The target is the FAD assembly factor SdhE from Hyphomicrobiales: MTSSQANLETARKRLTWRASHRGTRELDLVVGGFVRARATAMTVGEIAELEELLELPDDLLQAWLTKSAAVPPEQDSALLQDLLSYRP

The starting binder is a nanobody (VHH): EVQLVESGGGLVQPGGSLRLSCAASGRTSDIDFYGWFRQAPGKGRELVASIDASTDDTYYPDSVEGRFTISRDNAKRMVYLQMNSLRAEDTAVYYCAAPIIEDLVIIEEYWGQGTQVTVSS

Folding the sequences together gives this model.
């Protein structure tokens, strides 16, 4: 657990930047839009969780977004569900 | 208003090293980060290193952590990427990039032209 409040602003800005540069236009719109809409209200834990989700291959995230693959139970979280249901 | 120019790409064998350079010019005072992205054929751009322009805090994704190091020489307005233990999957065009972010909106974003890195067995 990080205790640094000084890094929260940096993490939010970094998340914004990462979310805007995905491998497909659909991911750019959904992921980038989601982060822009939610990042100021996200907890430190939610920011960390989303950054980990963004480490996943874009092909996998795209497959979940288009429902061409199911989300495994161990990956399924409230944050992921909010992301996958976001409409820009 | 800001220009970024990359150099240092090339052909290298697996396990080898390269150092990329990014020269920044123009009005850089509002830049929030400097970062390196890469784009392999058929894939999207991937951030592989960033450094906060005011705090020097760094970030690396798991795929490159321990192998890549971003650094700056602020007096020379240079950003560097040291790439060690290179693998075939590191083959990509590498881009230096820098955003201005206000209220979690990217209001400006500057990109270099890219430099090719090829790791060939």
């Amino acid at each position: 657990m990080t205790s640094s409040q000084a890094n929260l602003e940096t993490a939010r800005k970094r998340l914004t930047w990462r979310a805007s540069h995905r491998g497909t236009r659909e991911l750019d719109l959904v992921v980038g839009g989601f982060v822009r809409a939610r990042a100021t209200a996200m907890t430190v834990g939610e920011i960390a969780e989303l950054e980990e989700l963004l480490e996943l291959p874009d092909d996998l995230l795209q497959a979940w977004l288009t429902k061409s693959a199911a989300v495994p139970p161990e990956q399924d979280s409230a944050l992921l569900q909010d992301l996958l249901s976001y409409r820009p | 208003e800001v220009q970024l120019v990359e150099s240092g790409g090339g052909l290298v064998q697996p396990g080898g090293s390269l150092r990329l350079s990014c020269a920044a010019s123009g009005r850089t005072s509002d830049i929030d980060f400097y970062g390196w992205f890469r784009q392999a054929p058929g894939k999207g751009r991937e951030l592989v290193a960033s450094i906060d322009a005011s705090t020097d805090d760094t970030y690396y994704p798991d795929s490159v952590e321990g192998r890549f190091t971003i650094s700056r020489d602020n007096a020379k307005r240079m950003v560097y990427l040291q790439m060690n233990s290179l693998r075939a999957e590191d083959t990509a065009v590498y881009y230096c990039a820098a955003p201005i972010i206000e209220d979690l909106v990217i209001i400006e974003e500057y990109w270099g032209q890219g430099t090719q890195v090829t790791v060939s067995s």

The site lies mostly on target helices, including T10, R12, K13, R14, W17, R18, R36, A39, T40 and E55, with H21 in a loop. Numbering runs sequentially along each chain, not by an antibody scheme, and every replacement is made in the binder. All structures, and all verdicts on binding, are computed rather than measured.

## Step 1: I101Y + E109V

In CDR3, I101 rests against target K13, and E109 hydrogen-bonds to target W17 and H21. Does I101Y + E109V make a better or a worse binder?

Result: A far worse binder, by prediction. No reliable bound arrangement emerges. Valine cannot form glutamate's side-chain hydrogen bonds, but either replacement could be responsible. The starting design stays.

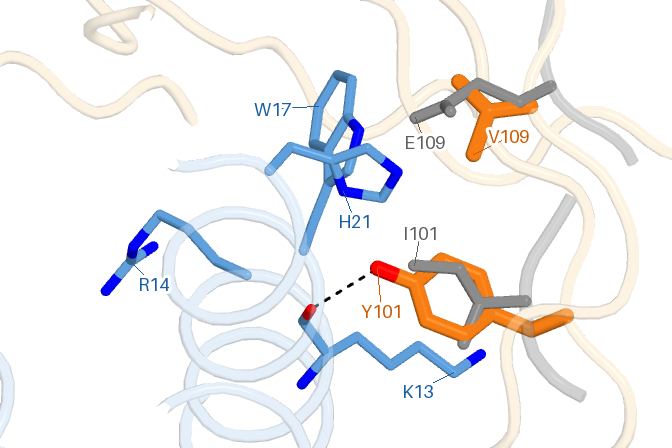
I101Y + E109V near target K13, R14, W17 and H21, with old side chains gray, new ones orange and target residues blue. Each close-up shows one of several predicted models, with close polar atoms joined by dashes; the text counts only contacts that most of the models share.

## Step 2: G35Y

G35 in CDR1 only grazes target W17. True or false: with G35Y, the binder no longer binds as well as the best design so far.

Result: True; it is predicted to bind far less well. The complex cannot be modelled with confidence, perhaps because a large ring has no room where glycine sat. G35 stays.

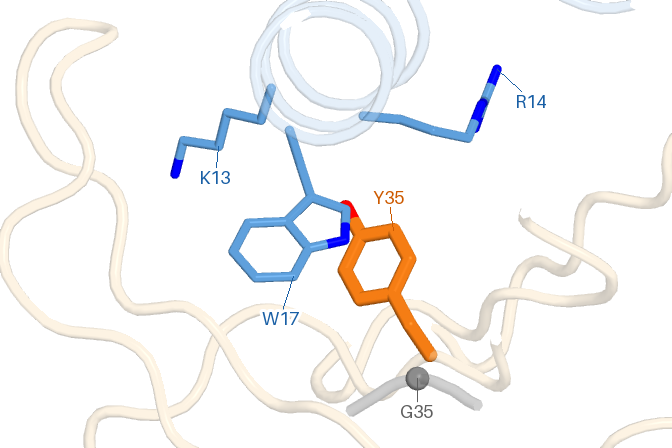
G35Y with target K13, R14 and W17.

## Step 3: F33Q + I106W

F33 in CDR1 nestles among target T10, K13, R14 and W17, while I106 in CDR3 leans on W17. How would you characterise the outcome of F33Q + I106W?

Result: Impaired binding is predicted. W106 touches both W17 and H21, but Q33 keeps only W17, and binder D32 loses its packing against K13. Glutamine may fill the ring's space poorly, though the replacements are not separated. Neither is kept.

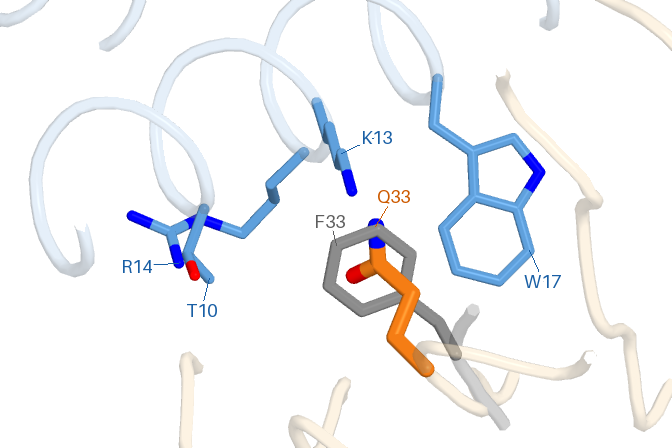
F33Q with target T10, K13, R14 and W17.

## Step 4: Y59W

Y59 in CDR2 lies against target R14 and R18 and hydrogen-bonds to R18 and E55. What is the expected effect of Y59W?

Result: It is expected to enhance binding. W59 gives up the hydrogen bonds but stays against both arginines, and binder L47 gains contact with W17. A broader aromatic face probably suits the flat, charged arginine tips. Y59W is carried forward.

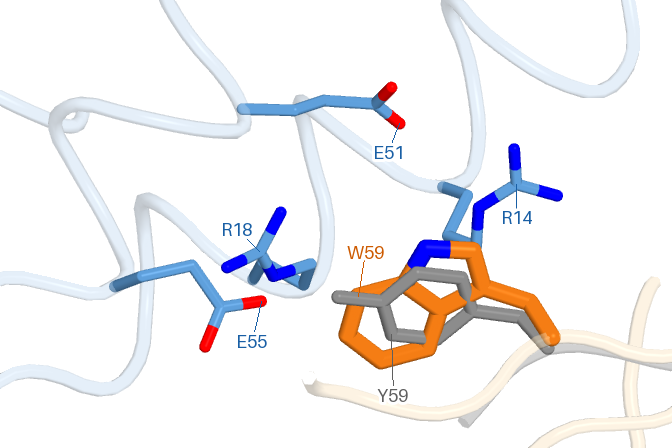
Y59W with target R14, R18, E51 and E55.

## Step 5: Y34V + P99V

Y34 in CDR1 just brushes target W17, while P99 in CDR3 sits against it. Would the Y34V + P99V variant bind more weakly or more strongly than the best design so far?

Result: More strongly, the prediction says. Each valine meets W17 much as its predecessor did, and binder L47 now reaches R14. The contacts explain little, though the loops may settle differently. Both replacements are kept and share the credit.

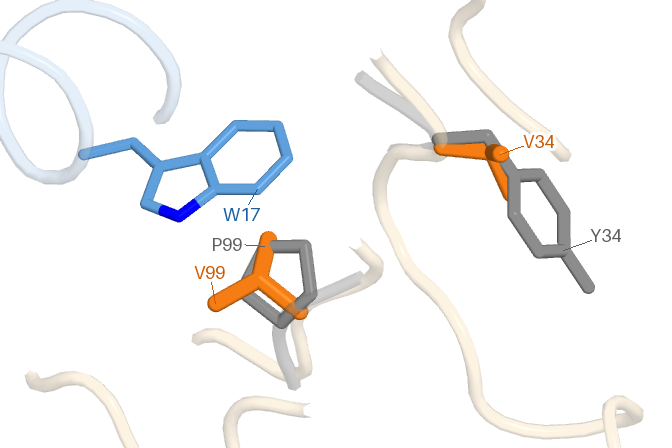
Y34V + P99V with target W17.

## Step 6: L104Y + E109K

L104 in CDR3 touches target R12, K13 and A39, and E109 hydrogen-bonds to target W17 and H21. Is the binder better or worse with L104Y + E109K?

Result: Much worse, as computed, with no dependable placement on the target. Lysine reverses the charge at 109 and cannot accept hydrogen bonds, a plausible cause, although tyrosine may contribute. The pair is dropped.

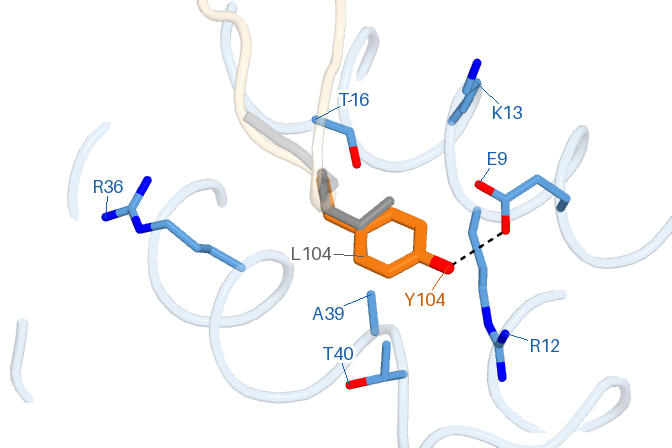
L104Y with target E9, R12, K13, T16, R36, A39 and T40.

## Step 7: F33D + D57Q

F33 contacts target T10, K13, R14 and W17, while D57 in CDR2 skims target N7. True or false: F33D + D57Q leaves the binder weaker than the best design so far.

Result: True; weaker binding is predicted. D33 retains only W17, and Q57 lightly touches A6, N7 and T10. Binder D52 gains a salt bridge to K13, but binder L47 loses R14 and W17. Even among positive residues, a negative charge seems a poor substitute for the ring. Neither replacement is kept.

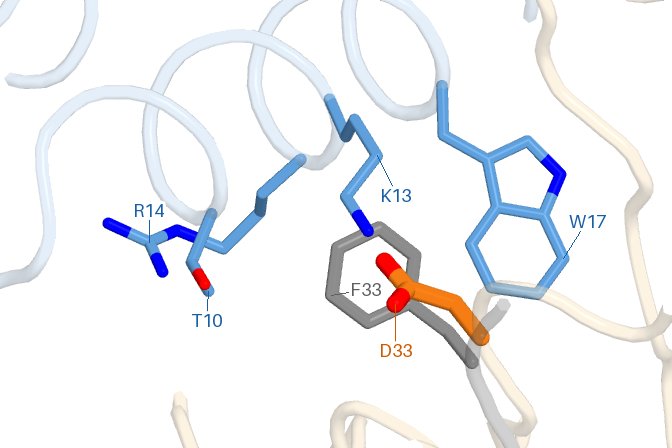
F33D with target T10, K13, R14 and W17.

## Step 8: F33Y

F33Y adds just a hydroxyl to the ring lying among target T10, K13, R14 and W17. How would you describe its effect on binding?

Result: Severely impaired binding, by prediction. Y33 loses R14, as does binder L47, and binder D52 loses its hydrogen bond and packing with T10. The space appears too closely fitted for an added polar group. F33 stays.

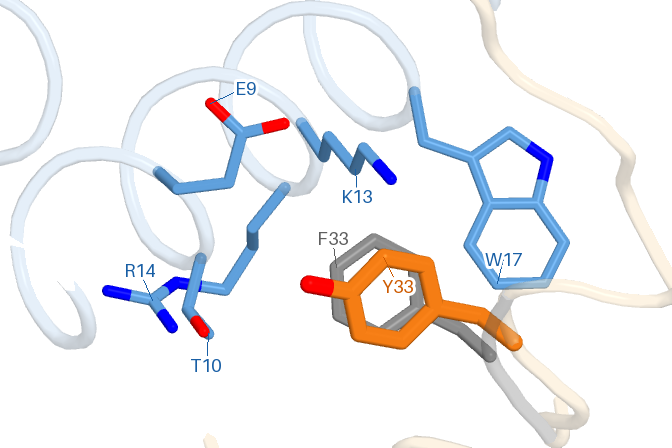
F33Y with target E9, T10, K13, R14 and W17.

## Step 9: F33M + I101D

F33 and I101 both touch target K13, and F33 also meets T10, R14 and W17. What should we expect from F33M + I101D?

Result: It is expected to diminish binding greatly. M33 holds only R14 and W17, and D101 touches K13 without forming a salt bridge. Binder D52 takes over the K13 bridge from D32, and binder L47 loses W17. Reduced nonpolar packing is a likely cause, and the pair is discarded.

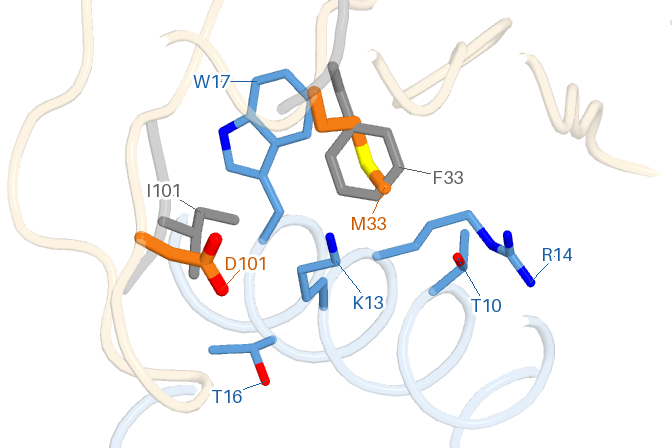
F33M + I101D with target T10, K13, R14, T16 and W17.

## Step 10: D52S + E109M

D52 in CDR2 touches and hydrogen-bonds to target T10, while E109 bonds to target W17 and H21. Would D52S + E109M bind more weakly or more strongly?

Result: Far more weakly, in the model. S52 scarcely reaches T10, and M109 touches W17 and H21 without hydrogen bonds. Binder S50 gains W17 and D57 forms a salt bridge to R14, but L47 loses R14 and R18, and A97 loses W17. The new contacts apparently cannot offset the losses. Neither replacement is kept.

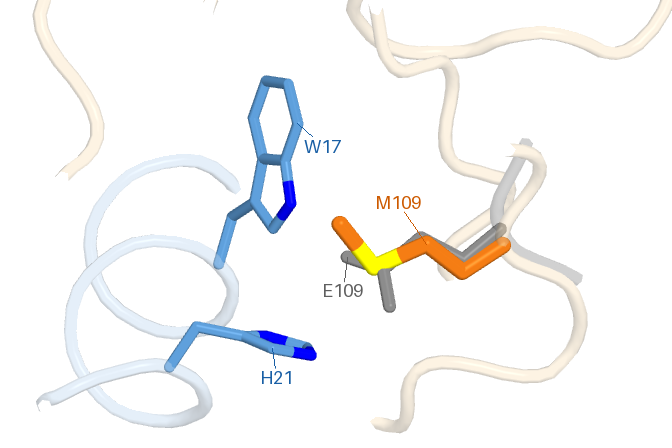
E109M with target W17 and H21.

## Step 11: V99I

V99 in CDR3 rests on target W17. Does the slightly longer side chain of V99I make a better or a worse binder?

Result: Neither; predicted binding stays comparable. I99 still meets W17. Binder D57 gains T10, while D32 loses its K13 salt bridge and L47 loses W17. Either branched side chain seems to fit, and V99 stays.

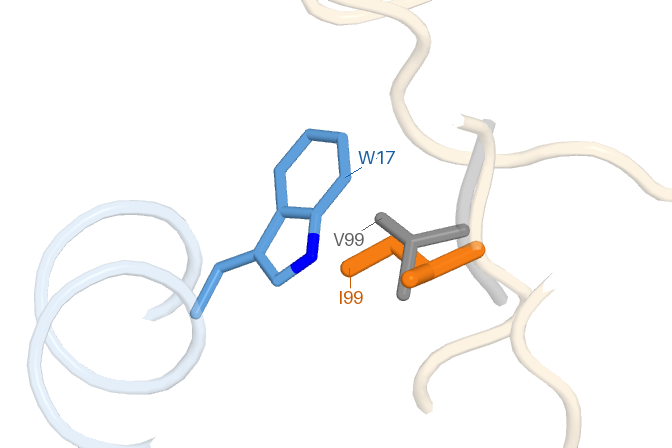
V99I with target W17.

## Step 12: L104V + I106Y

In CDR3, L104 contacts target R12, K13 and A39, and I106 contacts target W17. True or false: with L104V + I106Y, the binder falls behind the best design so far.

Result: True; it is predicted to fall far behind, with no trustworthy bound structure. Valine may be too short, or tyrosine too bulky. Both are dropped.

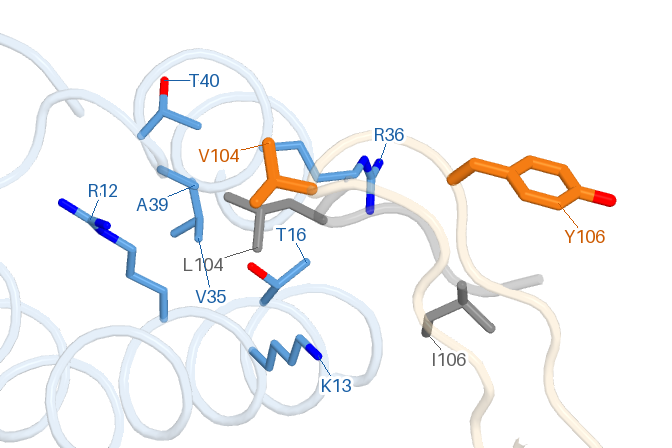
L104V + I106Y with target R12, K13, T16, V35, R36, A39 and T40.

## Step 13: D32W

D32 in CDR1 lies against target K13 and forms a salt bridge with it. How would you characterise the outcome of D32W?

Result: Impaired binding, as modelled. W32 still touches K13 but cannot pair with its charge, and binder D52 loses its packing against T10. Bulk seems not to compensate here, so D32 stays.

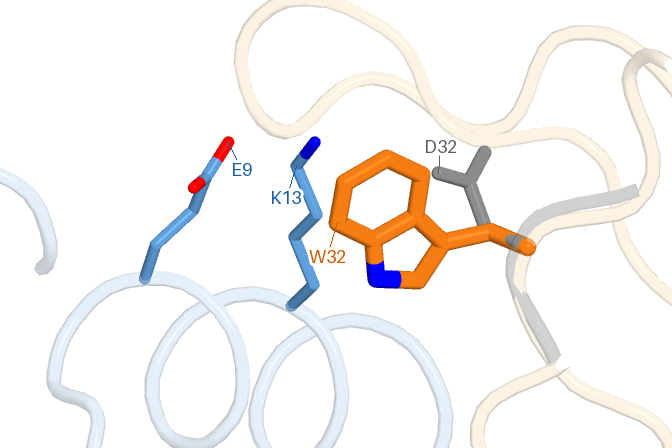
D32W with target E9 and K13.

## Step 14: I101Y + I106Y

I101 leans on target K13, and I106 on target W17. What effect do you expect from I101Y + I106Y?

Result: Binding is expected to diminish sharply. Y101 keeps K13 and adds a hydrogen bond to its backbone, but Y106 finds no lasting contact with the target. Losing that hold on W17 may outweigh the new bond. Both isoleucines stay.

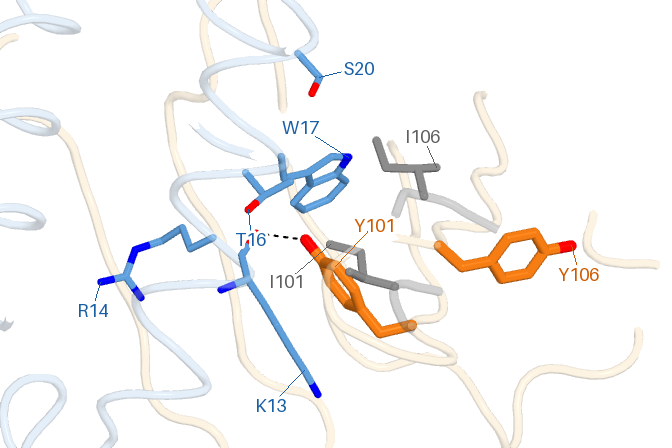
I101Y + I106Y with target K13, R14, T16, W17 and S20.

## Step 15: A97V + E109G

A97 in CDR3 sits against target W17, and E109 hydrogen-bonds to target W17 and H21. Would A97V + E109G bind more weakly or more strongly?

Result: Much more weakly, by prediction, and its position on the target is uncertain. Glycine removes the hydrogen-bonding side chain, and valine might crowd W17. Neither is kept.

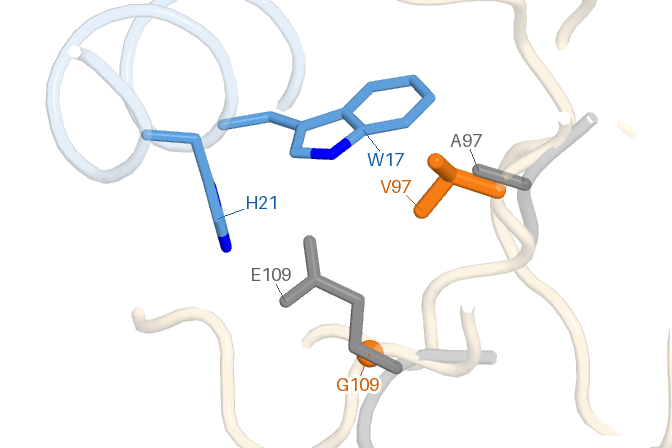
A97V + E109G with target W17 and H21.

## Step 16: A98L + L104F

In CDR3, A98 has only glancing contact with target W17, while L104 touches target R12, K13 and A39. Does A98L + L104F give a better or a worse binder?

Result: A better binder, as computed. L98 remains marginal to W17, while F104 keeps leucine's partners and also reaches T40. The ring may cover this patch more fully, though L98 could help by shaping the loop. Both are carried forward.

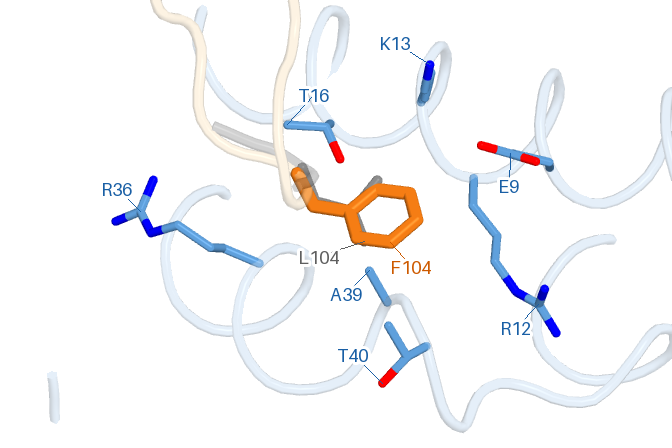
L104F with target E9, R12, K13, T16, R36, A39 and T40.

## Step 17: V105W + I106N

In CDR3, V105 rests on target R36 and I106 on target W17. True or false: with V105W + I106N, the binder no longer matches the best design so far.

Result: True; predicted binding is far weaker. W105 touches R36 and A37, binder F104 gains T16, and binder G44 and R45 form backbone hydrogen bonds with R22 and H21, respectively. Yet N106 has no stable target contact, and binder D52 loses its packing against T10. Uncovering W17 may again be costly. The pair is dropped.

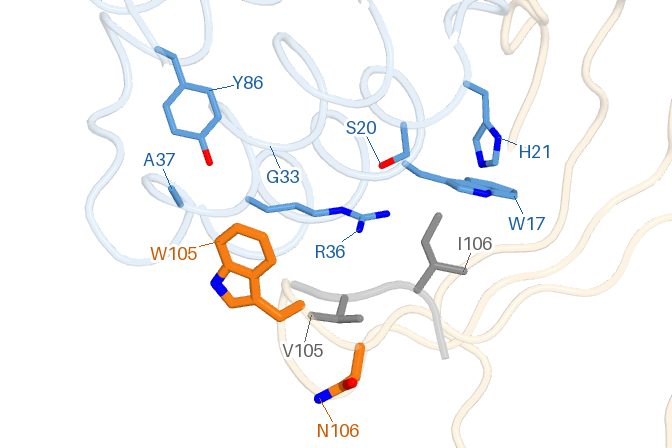
V105W + I106N with target W17, S20, H21, G33, R36, A37 and Y86.

## Step 18: I101V

I101V shortens the CDR3 side chain that lies against target K13. How would you describe the outcome?

Result: Impaired binding is predicted. V101 touches K13 and T16, but binder F104 loses K13. Isoleucine's shape may help seat the loop around that lysine, so I101 stays.

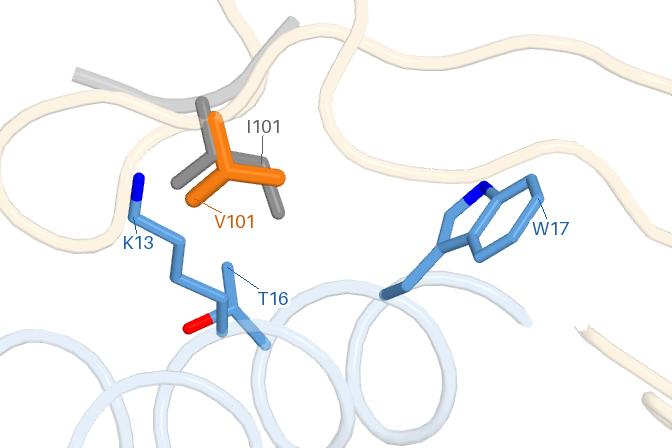
I101V with target K13, T16 and W17.

## What the target wants

The best design overall carries Y34V + Y59W + A98L + P99V + L104F. It has a confidently modelled interface and is predicted to bind far better than the starting design.

Its sequence is: EVQLVESGGGLVQPGGSLRLSCAASGRTSDIDFVGWFRQAPGKGRELVASIDASTDDTWYPDSVEGRFTISRDNAKRMVYLQMNSLRAEDTAVYYCALVIIEDFVIIEEYWGQGTQVTVSS

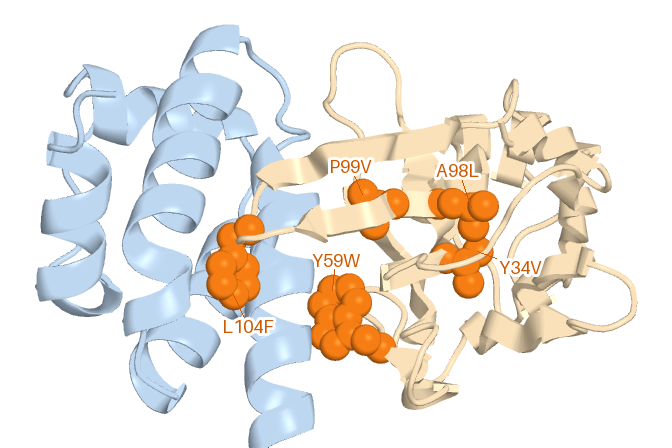
The whole final complex, with the target pale blue, the binder pale orange and side chains that differ from the start as orange spheres.

The predictions favor a close nonpolar surround for target W17, supplied by binder F33, F37, L47, A97, V99 and I106, with F37 and W111 covering target H21. Position 99 accepts valine or isoleucine. Every design that replaces F33 fares worse, including the one that only adds a hydroxyl.

Along the target's basic helix, the predictions favor broad rings: W59 against R14 and R18, and F104 against R12 and K13, extending to A39 and T40. F104 is supported only together with L98, as V99 is with V34. Isoleucine suits position 101 beside K13.

Acidic residues are favored where they have specific partners: binder D32 with target K13, D52 with T10, and E109 with W17 and H21. The case for D52, E109 and I106 is less direct, since each is only ever replaced alongside another residue.

The changes to avoid, by these predictions, are a large ring at 35, polar substitutes at 33, and trading established packing or hydrogen bonds for new contacts elsewhere.